# Tuning a minibinder against bacterial acyl carrier protein

This site on bacterial acyl carrier protein posed a mixed chemical problem: methionine, alanine and leucine side chains lay among many aspartates and glutamates. A binder covering such a surface has to accommodate both greasy groups, which readily shed water, and carboxylates, which are costly to bury without a partner.

Target sequence: MSVDLDNNAIIRRVAEIVIFELKLQEVTADTFDPDLDLVDELGIDSMDLATIALALQDEYDIEIDEDDYPGLKTISLIAHYIEKRLTGNPSAN

Starting minibinder, 91 residues: SPDDELIEEIEEIVEEIRELLEEDIDEAEEFIEEQLDEMDAEQRFLLLFLMKLQFRRRDPELRRMLRRLDRRYIDPREAWRIARRYYRRFR

A model of the two together, with the target as the first chain:
Amino acid sequence: MSVDLDNNAIIRRVAEIVIFELKLQEVTADTFDPDLDLVDELGIDSMDLATIALALQDEYDIEIDEDDYPGLKTISLIAHYIEKRLTGNPSAN
Amino acid sequence: SPDDELIEEIEEIVEEIRELLEEDIDEAEEFIEEQLDEMDAEQRFLLLFLMKLQFRRRDPELRRMLRRLDRRYIDPREAWRIARRYYRRFR
């Protein structure tokens, strides 16, 4: 298992959180298409996306900027954002 | 508190919607749209969110209606800002 900031691990964990929060029953973290648009293709509403974002903030101890939030429409985009927040934090240097 | 008063006001509207839904879902949707047209972003979020919580039934038609209203009336950026404000009351 990768120790830090493995993007594939983040993708998998984000998928797990999405599945849990939405109570999805026909998909697993391994089968979830990371490029599937959660809103336009999966059809979740704004309330579901906000709930997922709150869970992600707790999971990774990050703060999701309001300006960045609208672009977080797929598992892969979310994972990329999380990775950037975890590696781009100036205080981490 | 002002947030509690707002939620109570919206809950009264949700109760009226419940009664309309028992009669005619199309009339209920028209009423909901009339309410949403007069509301600000915070009120719109709260109305749809409380409806989602209280109408948890597995009625596909109602779920499709709520998704249509969400897409028409809810700005995702505003929804995120409001969700962060009301986080503890919903979790």
């Amino acid at each position: 298992m990768s120790v830090d900031l493995d993007n594939n691990a983040i993708i998998r964990r984000v998928a797990e959180i999405v599945i849990f929060e939405l109570k999805l029953q026909e998909v697993t973290a391994d089968t979830f298409d990371p490029d599937l648009d959660l809103v336009d293709e999966l059809g979740i509403d704004s309330m579901d996306l906000a709930t997922i974002a709150l869970a992600l903030q707790d999971e990774y101890d990050i703060e999701i900027d309001e300006d960045d939030y609208p672009g977080l429409k797929t598992i892969s985009l979310i994972a990329h954002y999380i990775e950037k927040r975890l590696t781009g934090n100036p205080s981490a240097n | 508190s002002p947030d509690d008063e707002l939620i109570e006001e919206i809950e009264e509207i949700v109760e009226e919607i419940r009664e309309l839904l028992e009669e005619d879902i199309d009339e209920a949707e028209e009423f909901i749209e009339e309410q949403l047209d007069e509301m600000d972003a915070e009120q719109r979020f709260l109305l749809l969110f409380l409806m989602k919580l209280q109408f948890r039934r597995r009625d596909p038609e109602l779920r499709r209606m709520l998704r249509r209203l969400d897409r028409r009336y809810i700005d995702p950026r505003e929804a995120w800002r409001i969700a962060r404000r009301y986080y503890r009351r919903f979790r």

All structures and effects on binding here were computed, so they are presumably sensible estimates, but none was measured. Each mutant carried one or more swaps in the binder and was compared with the current lead, initially the starting design.

## 1. D70Y

The swap D70Y, in helix 4, ranked far worse than the start. The aspartate had hydrogen-bonded to the side chain and backbone of target S46, despite lying near the like charge of target D45. The mutant could not be placed reliably on the target, perhaps because tyrosine was too bulky for this close polar contact.

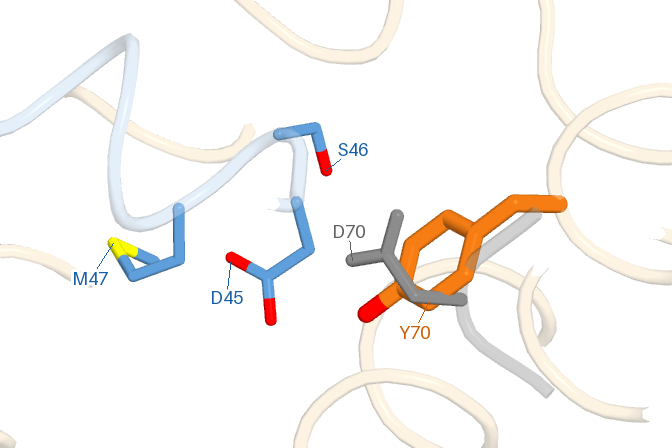
D70Y near target D45, S46 and M47, with the old side chain gray, the new one orange and target residues blue. In every panel, a dashed line is a polar contact in that particular model; the text counts only contacts that most of the models share.

## 2. R77P and R81I

Together, R77P in a loop and R81I in helix 5 were predicted to be harmless but no help, and were not kept. Proline gave up R77's contact with target E66 and its salt bridge to target D67, while isoleucine still rested against E66, as R81 had. Binder R56 also came near the like charge of target K23. The loop's salt bridge therefore seemed dispensable.

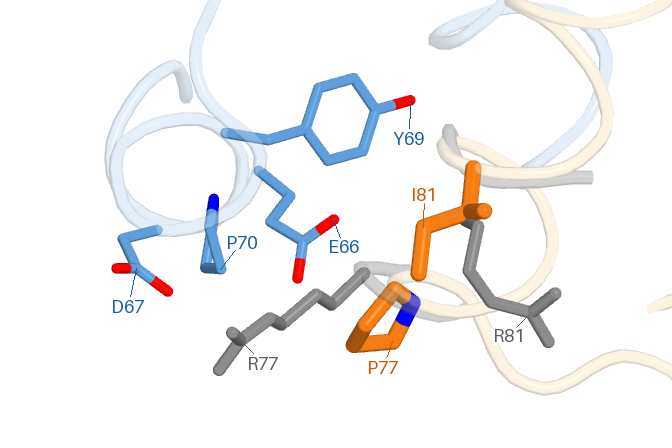
R77P and R81I beside target E66, D67, Y69 and P70.

## 3. L48I and W80V

The mutant combining L48I in helix 3 with W80V in helix 5 ranked worse. L48 had only grazed target M47, whereas W80 had spread across target A50, A53, L54, Q57, I64, E66 and Y69 and hydrogen-bonded to the I64 backbone. No dependable binding arrangement emerged. Losing the broad indole ring was the likelier cause, though neither swap was tested alone.

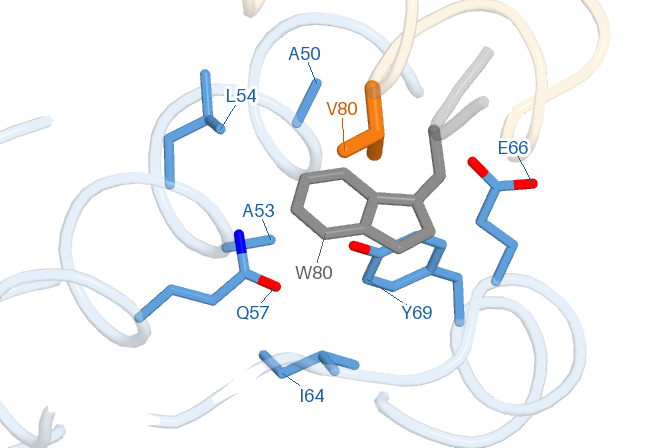
W80V among target A50, A53, L54, Q57, I64, E66 and Y69.

## 4. R81Y

R81Y, in helix 5, was expected to reduce affinity. Arginine had lain against target E66, which tyrosine hardly reached. Isoleucine had kept that contact and been tolerated alongside R77P, so poor fit seemed a better explanation than lost charge.

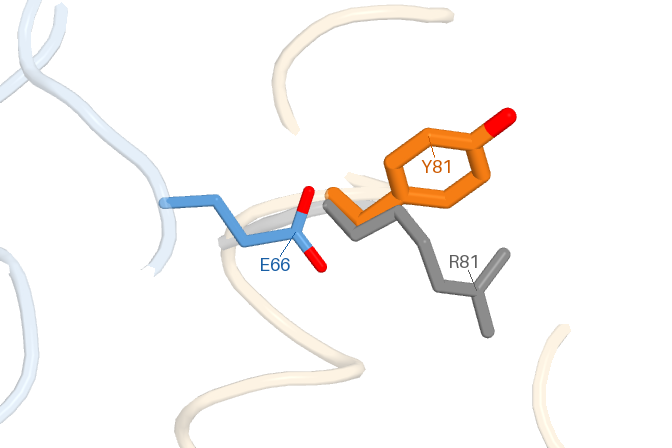
R81Y next to target E66.

## 5. A79R

Swapping A79 in helix 5 for arginine was predicted to be very harmful. Alanine had just brushed target S46, and the mutant's position on the target was uncertain. There was probably too little room for a long, charged side chain.

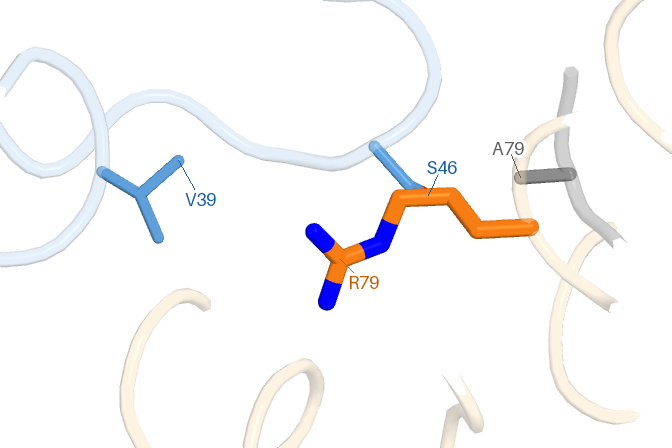
A79R with target V39 and S46.

## 6. F45R

F45R, in helix 3, was predicted to weaken binding greatly. Phenylalanine had pressed against target M47, a favorable pairing of an aromatic ring with a polarizable thioether. Arginine gave no convincing complex, plausibly because it brought charge into a nonpolar contact.

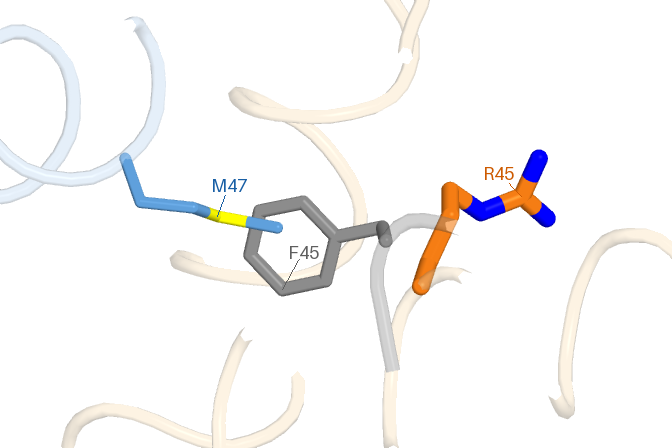
F45R beside target M47.

## 7. F45R and K52F

Pairing F45R with K52F, also in helix 3, ranked far worse. Besides removing the ring beside target M47, this took away the lysine that formed salt bridges to target D45 and D48. The binder again had no reliable placement. Since F45R alone had fared very badly, the cost of K52F could not be separated.

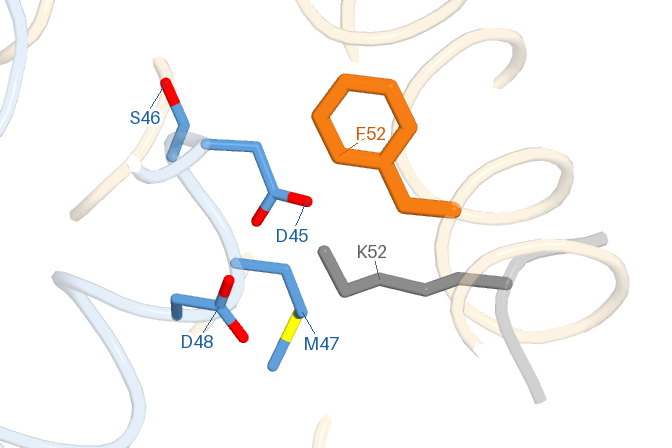
K52F near target D45, S46, M47 and D48.

## 8. I74F

The loop swap I74F was expected to hurt. Both side chains lay against target M47, and binder R81 even gained a salt bridge to target E66. The contacts did not explain the decline.

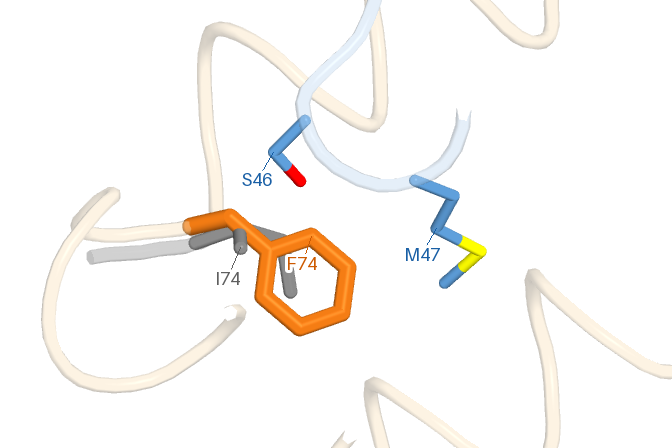
I74F alongside target S46 and M47.

## 9. Y87I

Y87I, in helix 5, ranked better and became the current lead. Isoleucine kept tyrosine's contact with target L54 but lost its hydrogen bond to target D58. Elsewhere, the close approach of like charges between binder D70 and target D45 disappeared. That relief, or a better aliphatic fit against leucine, may have outweighed the lost bond.

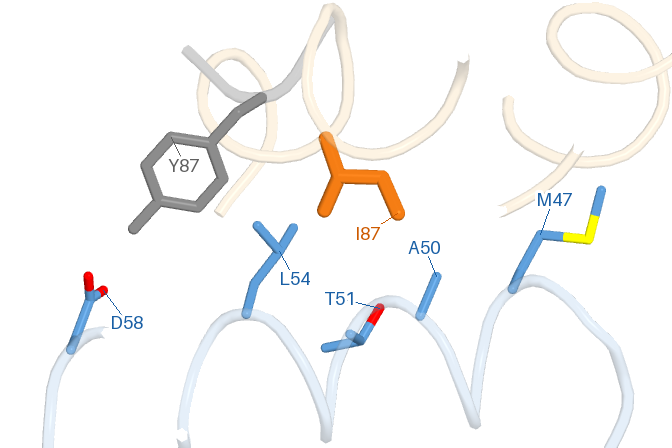
Y87I with target M47, A50, T51, L54 and D58.

## 10. A83Q and R91K

A83Q in helix 5, together with R91K at the C-terminus, was expected to reduce affinity sharply. Alanine had lightly touched target A50 and L54, while glutamine pressed on A50. Lysine lost R91's salt bridge to target E21, and binder D70 again approached the charge of target D45. Crowding a polar amide against a nonpolar patch may have been costly, but either swap could have contributed.

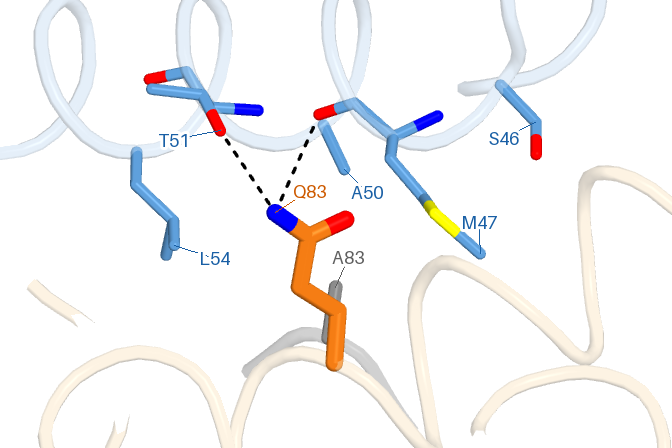
A83Q near target S46, M47, A50, T51 and L54.

## 11. K52R

With K52R in helix 3, the design ranked worse. Arginine preserved the salt bridges to target D45 and D48, added packing against target M47 and D48, and hydrogen-bonded to the M47 backbone. Binder R91 also gained a salt bridge to target D58. These gains did not explain the result, although renewed repulsion between binder D70 and target D45 may have offset them.

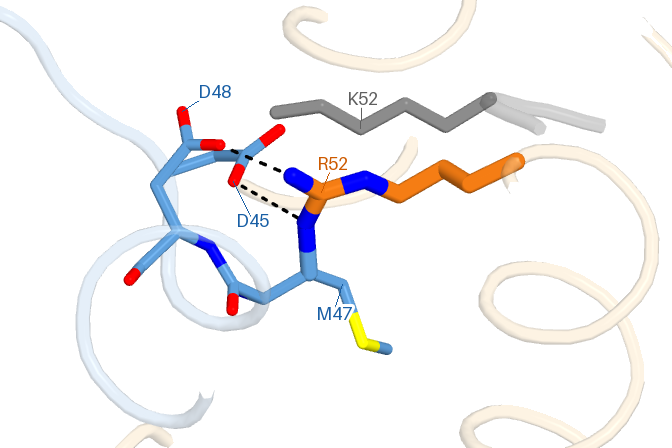
K52R beside target D45, M47 and D48.

## 12. D26E and L66V

D26E in helix 2 and L66V in helix 4 were jointly predicted to be helpful, and both joined Y87I in the current lead. Position 26 made no lasting target contact with either residue. Valine skimmed target D45 and M47, where leucine had made no consistent contact, and binder L48 now settled against M47. Closer packing around the methionine was a plausible reason, but the credit belonged to the pair.

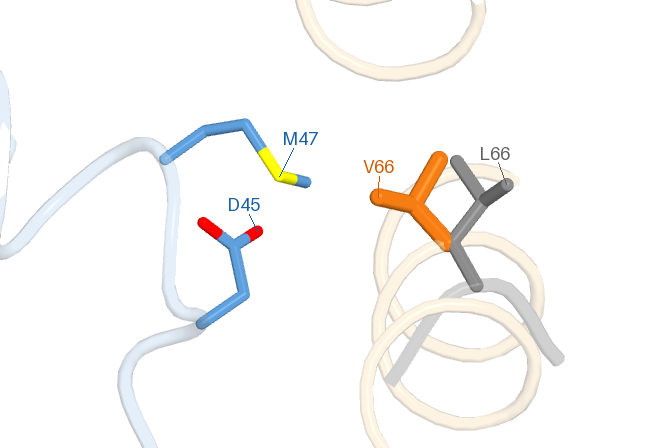
L66V near target D45 and M47.

## 13. D70T and W80I

The combination of D70T in helix 4 and W80I in helix 5 ranked far worse. Threonine lay against target D45 and M47 but lacked aspartate's hydrogen bonds to target S46. Isoleucine reached only target A53, E66 and Y69, and the bond to the target I64 backbone was gone.

Binder K52 also stopped packing against target D45. New contacts from binder P76 to target S46 and Y69, and a hydrogen bond from binder R84 to target Q57, apparently could not make up for these losses.

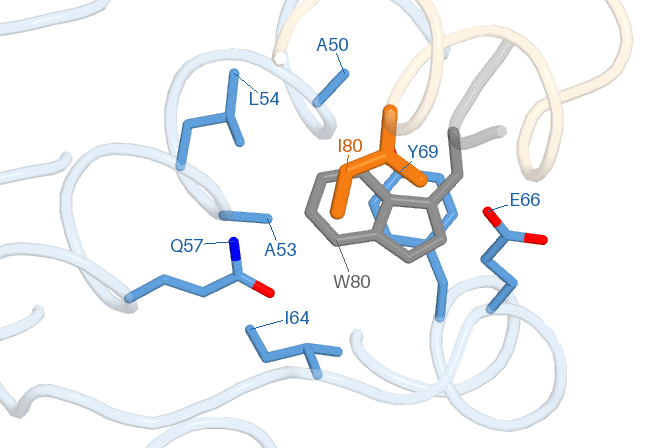
W80I among target A50, A53, L54, Q57, I64, E66 and Y69.

## 14. R88I

R88I, in helix 5, left the ranking about the same and was not carried forward. It traded a salt bridge with target D58 for a glancing contact with target L54, suggesting that this charge pair added little.

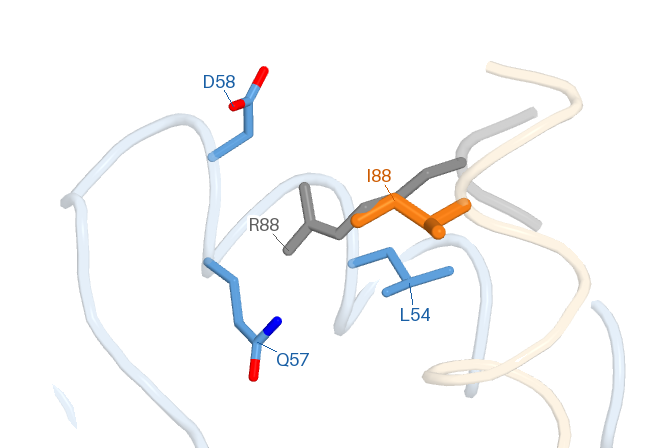
R88I with target L54, Q57 and D58.

## 15. R88P

R88P, at the same position, was predicted to strengthen binding and entered the current lead. Proline also gave up the salt bridge to target D58, but sat against target L54 more fully than isoleucine had, which may explain the difference. Proline often disrupts helices, but so near the chain's end it probably had little to disturb.

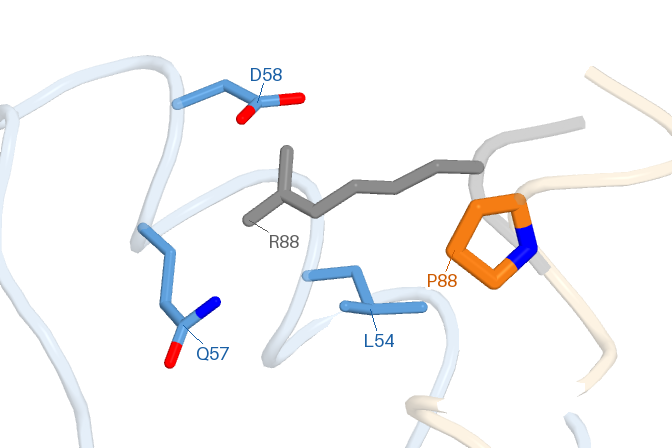
R88P with target L54, Q57 and D58.

## 16. D70Y

D70Y, now made in helix 4 of the current lead, was predicted to be very harmful. Tyrosine lay against target S46 and M47 without aspartate's hydrogen bonds to S46, and binder L48 lost its packing against M47. Binder R58 moved away from the like charge of target K23, but this apparently counted for less than the lost bonds and packing.

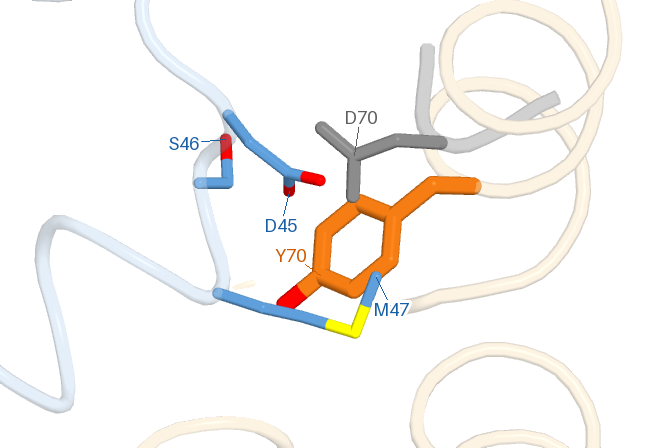
D70Y near target D45, S46 and M47.

## The resulting design

The best design carried D26E, L66V, Y87I and R88P. It ranked far better than the start, and its interface was predicted with confidence.

Final sequence: SPDDELIEEIEEIVEEIRELLEEDIEEAEEFIEEQLDEMDAEQRFLLLFLMKLQFRRRDPELRRMVRRLDRRYIDPREAWRIARRYIPRFR

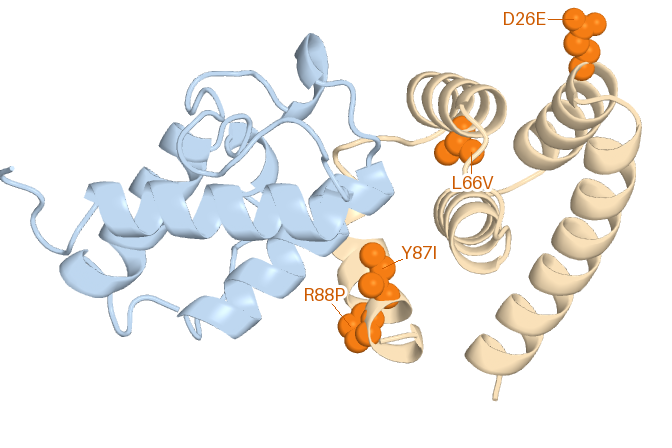
The whole final complex, with the target pale blue, the binder pale orange and side chains that differ from the start as orange spheres.

## What this target wants from a binder

The predictions favored nonpolar cover for target M47, supplied by binder F45, L48 and F49, and compact nonpolar residues against target L54, supplied by I87 and P88. They also favored keeping a broad tryptophan at binder position 80 and a short hydrogen-bonding aspartate at 70, facing target S46. The case for W80 rested on its contacts and on double mutants.

Lysine was preferred to arginine at binder position 52, opposite target D45 and D48. In the final model, binder R84 and R91 paired with target E66 and D58, respectively, and binder R67 hydrogen-bonded to the target G43 backbone. Despite the acidic surface, salt bridges from binder positions 77 and 88 appeared expendable.

In the binder, the predictions argued against arginine at 45 or 79, the aromatic replacements tried at 70, 74 and 81, and, less certainly, shrinking W80 or enlarging A83.